# Designing a nanobody for a charged, greasy patch on a TGS domain

A flat protein surface that mixes charge with grease is awkward to bind. The site here, on a TGS domain-containing protein, has several lysines and arginines, an isolated aspartate, and a tryptophan, leucine, tyrosine, phenylalanine and proline scattered among them. A binder must pair with the charges without wasting the nonpolar surface, and each side chain has to suit its own small neighborhood.

The binder is a nanobody, a single antibody domain that makes contact mainly through three loops, CDR1 to CDR3. The structures and binding effects described here are all computed predictions; none has been measured. Residues are numbered sequentially along each chain shown, not by an antibody scheme.

Target: MRQSIFHFLDIIRTYSKVPGKKPEFNNPFALKKGTTVSEMARAVHKDFVEKFKYARVWRKDSLYQGQSVNRDFVLEDGDVVELHI

Starting nanobody: QVQLVESGGGLVQAGGSLRLSCAASGSILSIMSGGWYRQAPGKQRELVAAISSSGRTDYADSVKGRFTISRDNAKNTVYLQMNSLKPGDTAVYYCNLALKTEYDIGNYWGQGTQVTVSS

Structure prediction before any mutation:
């Protein structure tokens, strides 16, 4: 149990969202801490890394929700990411 | 469908107070964040105040100490208490709420309410 918890300290869970539809909370992406939006886009679909133009991010307890972010934006645990192609 | 209803604007003398309200209607689960923005003629829309889900706040320097943002989650409403108003506070004020619903997470803008501060 405790060793599994230490392993999860390096892993974040993020969720994809299609514009106009609810977030995919039942389909989390398990990503390494420090993963960027562009790296998550590859996990969603390999073609999205080249096709997406920007993302919107909703983050737990952020003052500013749904902001447009670029490819290099670093994700955090619980982020909901909407890719715009 | 979600709609925002802004109220509380109007004409007030310098030194006076107004309280703006922004109420979300529809199937709302929670307000993830709330914010008030303002736009004076010929200027860009600017942030006035923001509040997070846990109640953390941020303010534009020009309003610190005079304006207070707050929220009432039971009413799905965010407020802006504006005290010691100055003519420079004259603008259209817009609320923006990031809302979690049963069907989506999204940002919603109010239609704006005019605040006019006479000298």
């Amino acid at each position: 149990m405790r060793q599994s918890i230490f392993h999860f300290l390096d892993i974040i869970r993020t969720y994809s969202k299609v514009p106009g539809k609810k977030p995919e909370f039942n389909n989390p992406f398990a990503l390494k801490k420090g993963t960027t939006v562009s790296e998550m886009a590859r996990a969603v679909h390999k073609d999205f890394v080249e096709k997406f133009k920007y993302a919107r991010v909703w983050r737990k307890d952020s003052l500013y929700q749904g902001q447009s972010v670029n490819r290099d934006f670093v994700l955090e645990d619980g982020d909901v990411v909407e890719l715009h192609i | 469908q979600v709609q925002l209803v802004e109220s509380g604007g109007g004409l007030v003398q310098a030194g006076g107070s107004l309280r703006l309200s922004c109420a979300a209607s529809g199937s709302i689960l929670s307000i993830m964040s709330g914010g008030w923005y303002r736009q004076a003629p010929g200027k860009q829309r600017e942030l006035v105040a923001a509040i997070s889900s846990s109640g953390r706040t941020d303010y534009a320097d020009s309003v610190k100490g005079r304006f207070t943002i707050s929220r009432d989650n039971a009413k799905n409403t965010v407020y802006l208490q504006m005290n010691s108003l100055k003519p420079g506070d004259t603008a259209v004020y817009y609320c923006n709420l990031a809302l979690k619903t049963e069907y989506d997470i999204g940002n919603y803008w109010g239609q704006g309410t005019q605040v006019t501060v006479s000298s």

In the starting model, CDR2 gathers around the target's Asp61: Ser52, Ser53 and Ser54 hydrogen-bond to it, and the binder's Arg56 forms a salt bridge with it. CDR3 covers the other side, where Ile105 meets the target's Pro23 and Trp58, and Asp104 pairs with its Lys17. Each mutant below changes the working design, which is the best one so far.

## T57V

Binder Thr57, in CDR2, lies at the edge of the interface and only grazes the target's Leu63. What happens if valine replaces its hydroxyl with a methyl group?

Prediction: the substitution is tolerated, with no real change in computed binding. Val57 makes the same marginal contact with Leu63, probably too slight for the swap to matter. The starting nanobody remains the working design.

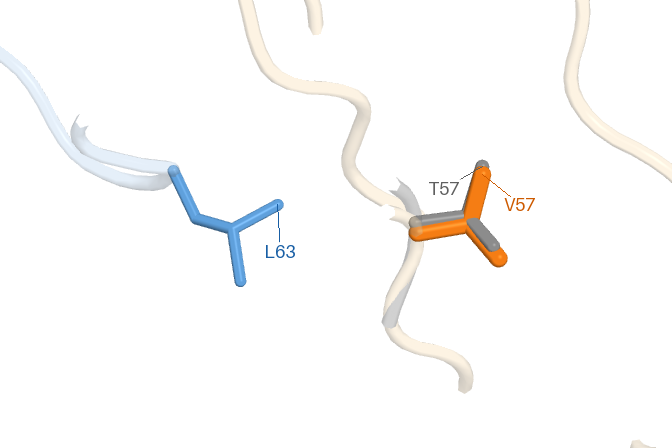
Close-up of T57V, with the old side chain in gray, the new one in orange and the target's Leu63 in blue. Dashes in these pictures mark polar contacts in a single prediction; the text follows the consensus of the predictions, so the two can differ.

## T57S

The same CDR2 position can also be trimmed. Does serine, which keeps the hydroxyl but loses the methyl, behave differently beside Leu63?

Prediction: this one is computed to be neutral too. Ser57 still just brushes Leu63. With so little contact at stake, small side chains appear interchangeable here, and the working design is unchanged.

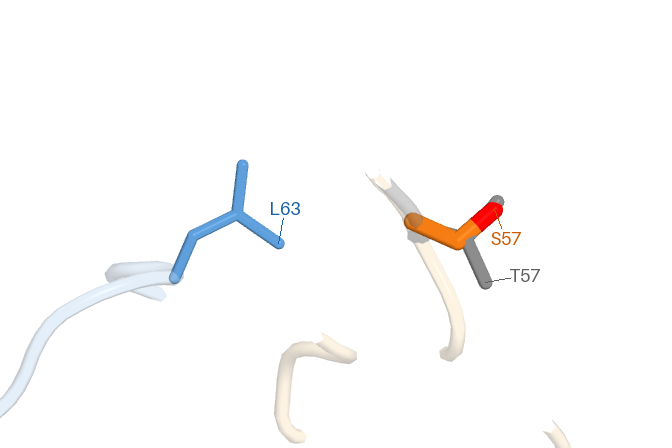
Close-up of T57S beside the target's Leu63.

## M32S, S52K and G106L

This mutant carries three substitutions. CDR1 Met32 lies against the target's Trp58 and Gln65, CDR2 Ser52 hydrogen-bonds to Asp61 and touches Leu63, and CDR3 Gly106 sits close to Trp58 with little contact. Can serine, lysine and leucine take over?

Prediction: the combination is strongly damaging. The model no longer places the binder reliably, so there are no new contacts to interpret. The loss can't be assigned to any one substitution, and the working design stays as it was.

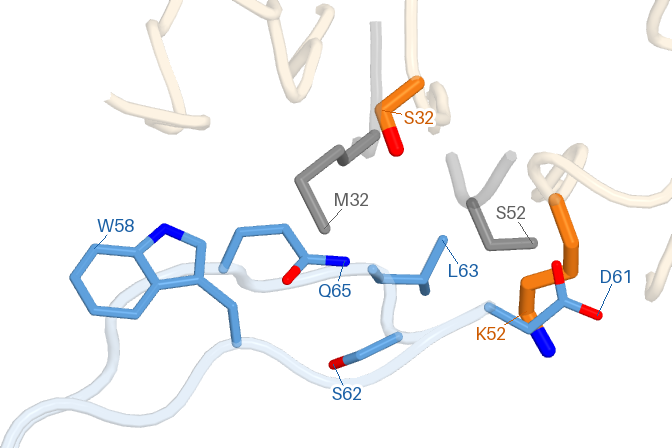
Close-up of M32S and S52K, with the target's Trp58, Asp61, Ser62, Leu63 and Gln65.

## S33N, I51A and N107Y

Another triple mutant: CDR1 Ser33 skims Ser62, Leu63 and Gln65, and CDR2 Ile51 skims Leu63. CDR3 Asn107 does more, hydrogen-bonding to the target's Arg56 and Trp58 and to the backbone of Gln65. How do asparagine, alanine and tyrosine fare together?

Prediction: computed binding is far weaker. Again the model offers no dependable placement, so the contacts cannot show which change is responsible. The starting nanobody is still the one to beat.

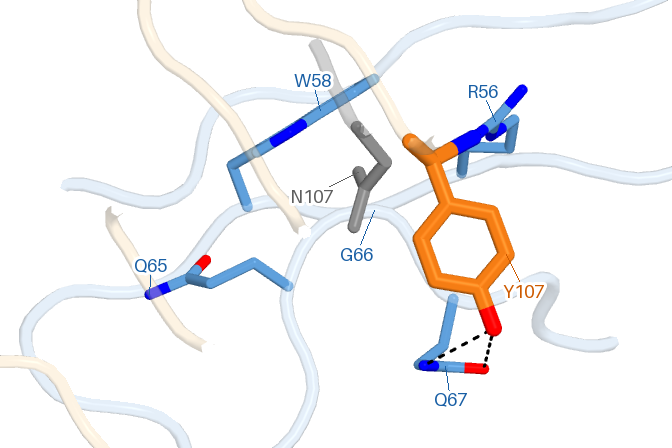
Close-up of N107Y, with the target's Arg56, Trp58, Gln65, Gly66 and Gln67.

## S52T

Here CDR2 Ser52 changes alone. It hydrogen-bonds to Asp61 and rests against Leu63. Threonine keeps the hydroxyl and adds a methyl: is that a safe trade?

Prediction: the substitution is computed to be unfavorable, by a clear margin. Thr52 keeps both contacts, and Asp58 gains one with Leu63, but Ser53 loses its backbone hydrogen bond to Asp61 and Ala50 loses touch with Tyr64. The added bulk may disturb the neighboring contacts. The mutant is dropped.

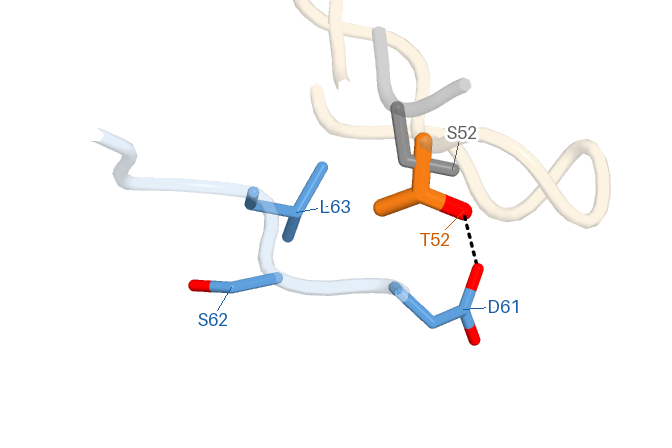
Close-up of S52T, with the target's Asp61, Ser62 and Leu63.

## S33N, S53M and D104N

Three positions change again. Ser33 makes only light contact; CDR2 Ser53 hydrogen-bonds to Asp61 through both backbone and side chain; CDR3 Asp104 forms a salt bridge with Lys17. What do asparagine, methionine and asparagine do in their places?

Prediction: taken together, they are tolerated, with binding expected to be about the same. Asn33 gains a hydrogen bond to the backbone of Leu63, while Met53 keeps only the backbone bond to Asp61. Asn104 still hydrogen-bonds to Lys17, but without a charge. Gains and losses may offset one another, though the individual effects remain unknown. The working design does not change.

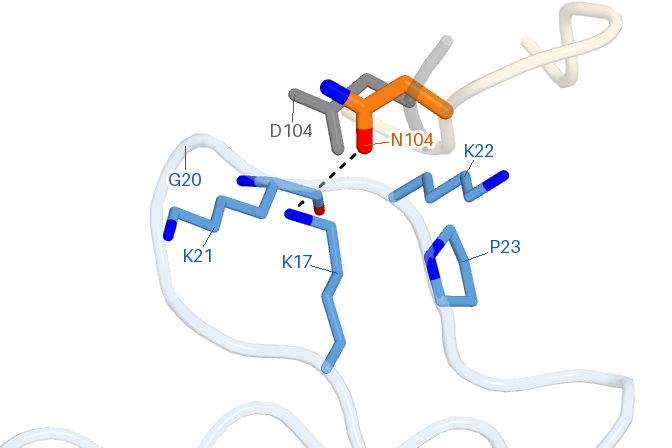
Close-up of D104N, with the target's Lys17, Gly20, Lys21, Lys22 and Pro23.

## Y103F

CDR3 Tyr103 meets the target's Lys22 through a hydrogen bond between the two backbones. Does its side-chain hydroxyl matter, or can phenylalanine stand in?

Prediction: the substitution is computed to make no meaningful difference. Phe103 keeps the backbone hydrogen bond, the only listed contact at this position, which probably explains the indifference. The working design carries on unaltered.

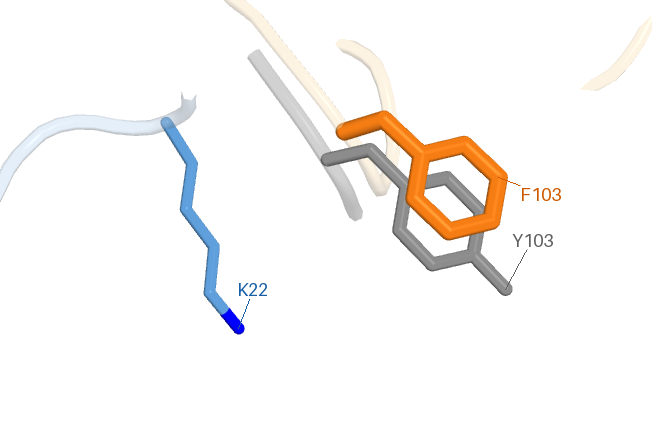
Close-up of Y103F next to the target's Lys22.

## Y103D

Aspartate is a harder test of the same position, replacing a large aromatic ring with a small negative charge near a lysine. Does the charge change the picture?

Prediction: binding is again expected to stay level. Asp103 retains the backbone hydrogen bond to Lys22, but no salt bridge appears in the model. Being near a lysine evidently does not guarantee a charge pair. The starting nanobody keeps its place.

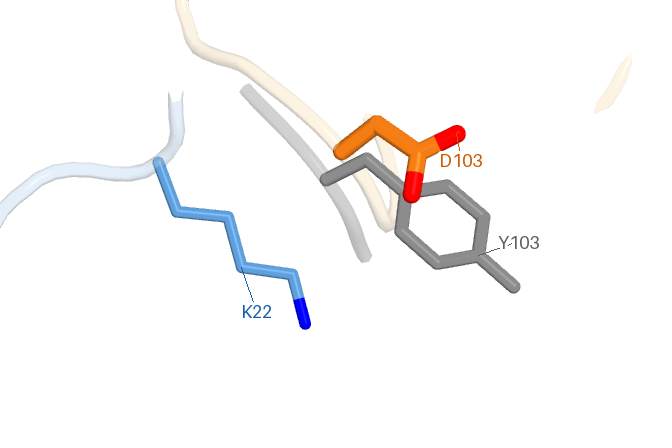
Close-up of Y103D next to the target's Lys22.

## I105S

CDR3 Ile105 rests on Pro23 and Trp58, two nonpolar residues of the target. Can a small, polar serine do the job?

Prediction: the substitution is predicted to weaken binding plainly. Ser105 still touches Trp58 but loses Pro23, and Asn107 drops its hydrogen bond to Trp58. Ser33 picks up new contacts with Leu63 and Gln65, which don't make up the difference. The likely cause is lost nonpolar contact. The working design stands.

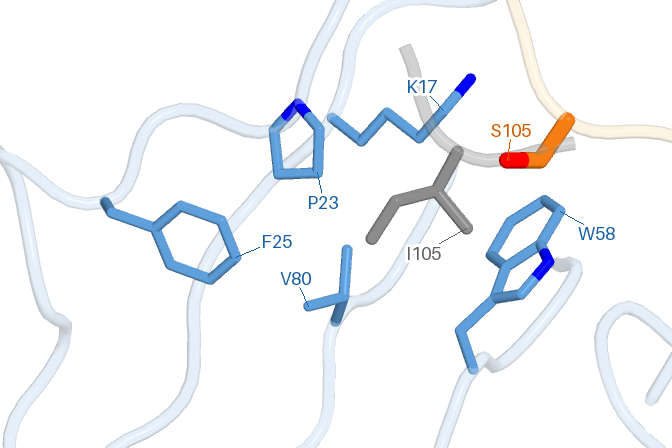
Close-up of I105S, with the target's Lys17, Pro23, Phe25, Trp58 and Val80.

## N107L

CDR3 Asn107 now changes alone. It hydrogen-bonds to the target's Arg56 and Trp58 and to the backbone of Gln65. Leucine can make none of those side-chain bonds, so what does the exchange do?

Prediction: the substitution is computed to be favorable, and this mutant becomes the working design. Leu107 settles against Gly66. Elsewhere, Ser33 presses on Gln65, Ala50 reaches Leu63, and Asp104 hydrogen-bonds to the backbone of Lys21. These shifts may help, but the contacts don't fully explain why losing three hydrogen bonds pays off.

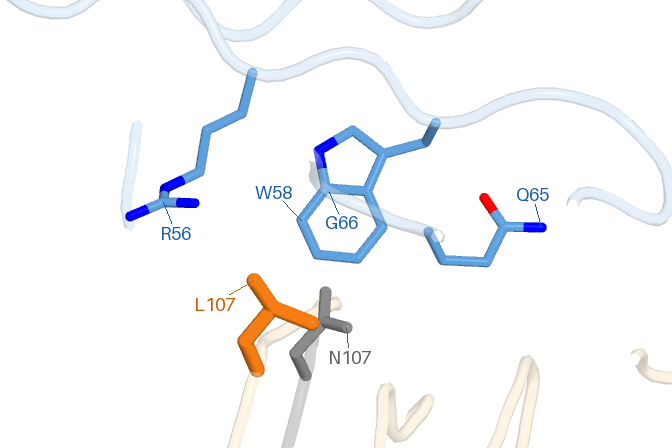
Close-up of N107L, with the target's Arg56, Trp58, Gln65 and Gly66.

## S33T, K100M and G106D

In the new working design, CDR1 Ser33 hydrogen-bonds to the backbone of Gln65 and packs against that residue. CDR3 Lys100 has no lasting contact, and Gly106 barely meets Trp58. What do threonine, methionine and aspartate bring as a set?

Prediction: the trio is advantageous, and it is carried forward. Thr33 hydrogen-bonds to Gln65 and to the backbone of Ser62, and packs on Leu63. Asp106 forms a salt bridge with the target's Arg56, a natural match of opposite charges. Met100 has no steady contact yet. Leu107 gains Trp58, while Met32 loses it and Ala50 loses Leu63 and Tyr64. The benefit belongs to the set, since no member was tested alone.

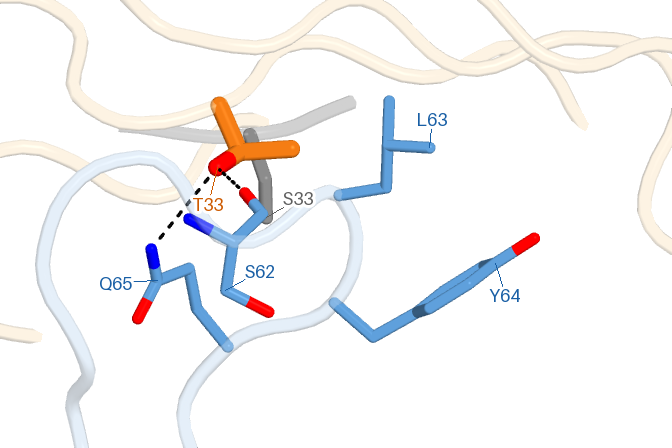
Close-up of S33T, with the target's Ser62, Leu63, Tyr64 and Gln65.

## D58L

CDR2 Asp58 hydrogen-bonds to the target's Tyr64. Is that bond worth more than the nonpolar contact leucine could offer?

Prediction: the two come out even, so the substitution is tolerated. Leu58 gives up the hydrogen bond and packs on Leu63 and Tyr64 instead. One kind of contact probably compensates for the other. The working design is kept.

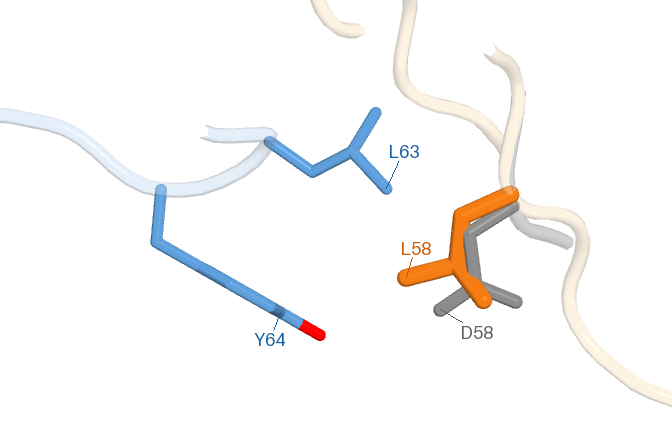
Close-up of D58L, with the target's Leu63 and Tyr64.

## D106W

CDR3 Asp106 holds its salt bridge with the target's Arg56, and Trp58 is close by. Would a large aromatic side chain do better here than a charged one?

Prediction: the substitution is computed to be clearly unfavorable. Trp106 packs on Trp58, but the salt bridge is gone, and the aromatic contact apparently doesn't repay that loss. Asp106 stays in the working design.

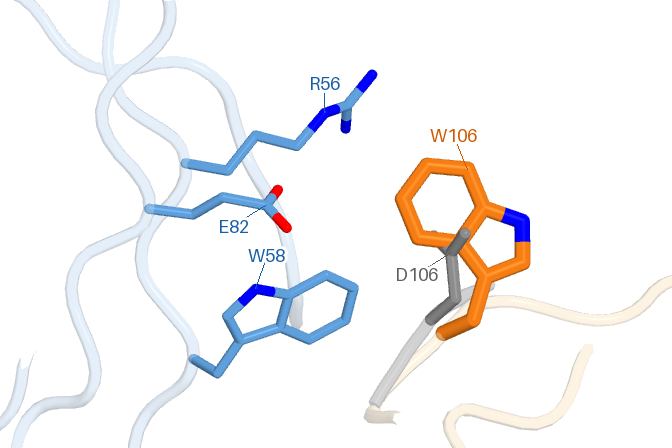
Close-up of D106W, with the target's Arg56, Trp58 and Glu82.

## D58Y

Back in CDR2, Asp58 and its hydrogen bond to Tyr64 are tested again. What does a bulky tyrosine do at this position?

Prediction: no appreciable change is expected. Tyr58 only grazes Leu63 and Tyr64, despite its size. The contacts don't show what offsets the lost hydrogen bond, but the position again seems forgiving. Nothing is carried forward.

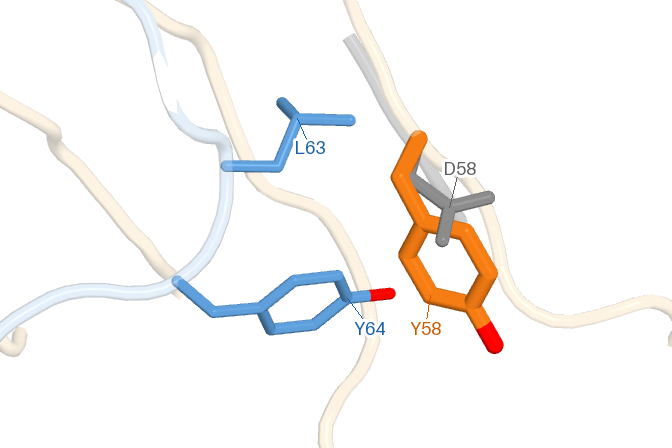
Close-up of D58Y, with the target's Leu63 and Tyr64.

## Y103T

CDR3 Tyr103 still shares its backbone hydrogen bond with Lys22. Does a small, branched threonine preserve the arrangement?

Prediction: it does, and computed binding holds steady. Thr103 makes the same backbone bond, in keeping with the idea that the side chain contributes little here. The working design remains in place.

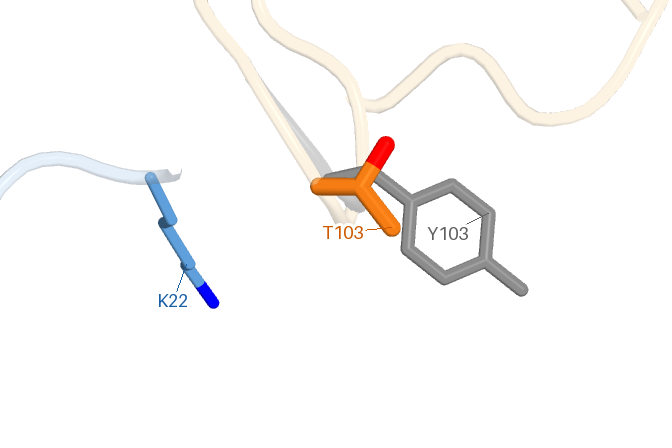
Close-up of Y103T next to the target's Lys22.

## I105L

CDR3 Ile105 still covers Pro23 and Trp58. Leucine is equally nonpolar and has the same number of atoms, but branches at a different point. Does shape alone matter?

Prediction: the substitution is predicted to strengthen binding, and the mutant becomes the working design. Leu105 keeps Pro23 and Trp58, adds contact with Lys17 and hydrogen-bonds to it through its backbone. Met100 now reaches Pro23. Asp104 gives up its salt bridge with Lys17 and leans on Lys21 instead. A better fit of the nonpolar side chain is a plausible reason.

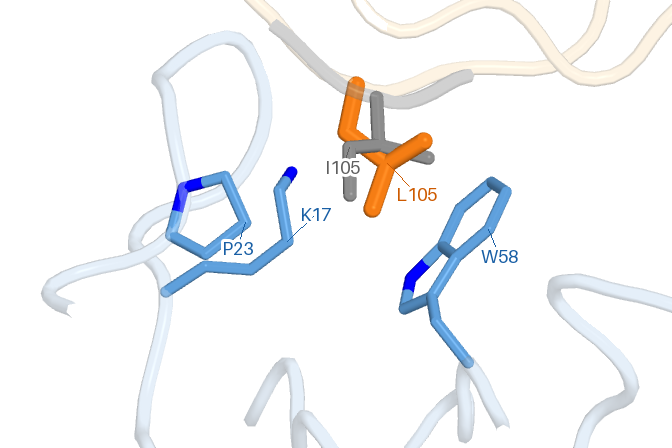
Close-up of I105L, with the target's Lys17, Pro23 and Trp58.

## The final design

This last mutant is the best of the series, and its computed binding is far stronger than that of the starting nanobody. It carries S33T, K100M, I105L, G106D and N107L.

Final nanobody: QVQLVESGGGLVQAGGSLRLSCAASGSILSIMTGGWYRQAPGKQRELVAAISSSGRTDYADSVKGRFTISRDNAKNTVYLQMNSLKPGDTAVYYCNLALMTEYDLDLYWGQGTQVTVSS

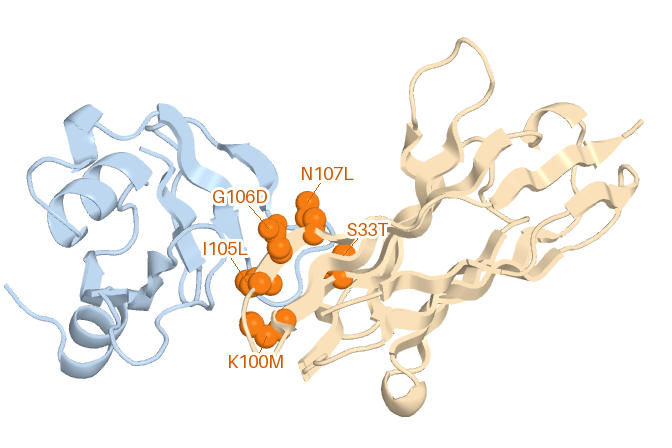
The whole final complex, with the target in pale blue, the binder in pale orange and the side chains that differ from the start as orange spheres.

## What this target wants from a binder

The predictions favor a binder with two different halves. Around the target's Asp61, they favor small hydroxyl side chains and a positive charge: Ser52, Ser53, Ser54 and the binder's Arg56 all converge there. Position 52 looks sensitive, since even threonine is predicted to cost binding. Position 53 may be looser, as methionine was tolerated there, though only alongside two other changes.

Along CDR3, they favor nonpolar side chains facing Pro23 and Trp58. Position 105 gives the clearest lesson: serine is worse than isoleucine, and leucine is better. Leucine also suits position 107, where asparagine's hydrogen bonds proved dispensable. At position 106, aspartate opposite the target's Arg56 is favored over tryptophan, but its advantage over glycine was seen only in a set. The same caution applies to Thr33 and Met100.

Other positions leave room for choice. Position 103 accepts varied side chains while its backbone bond to Lys22 persists, and positions 57 and 58 tolerate the changes tried. The predictions advise against small polar residues at 105, extra bulk at 52 and giving up the charge pair at 106 for an aromatic ring.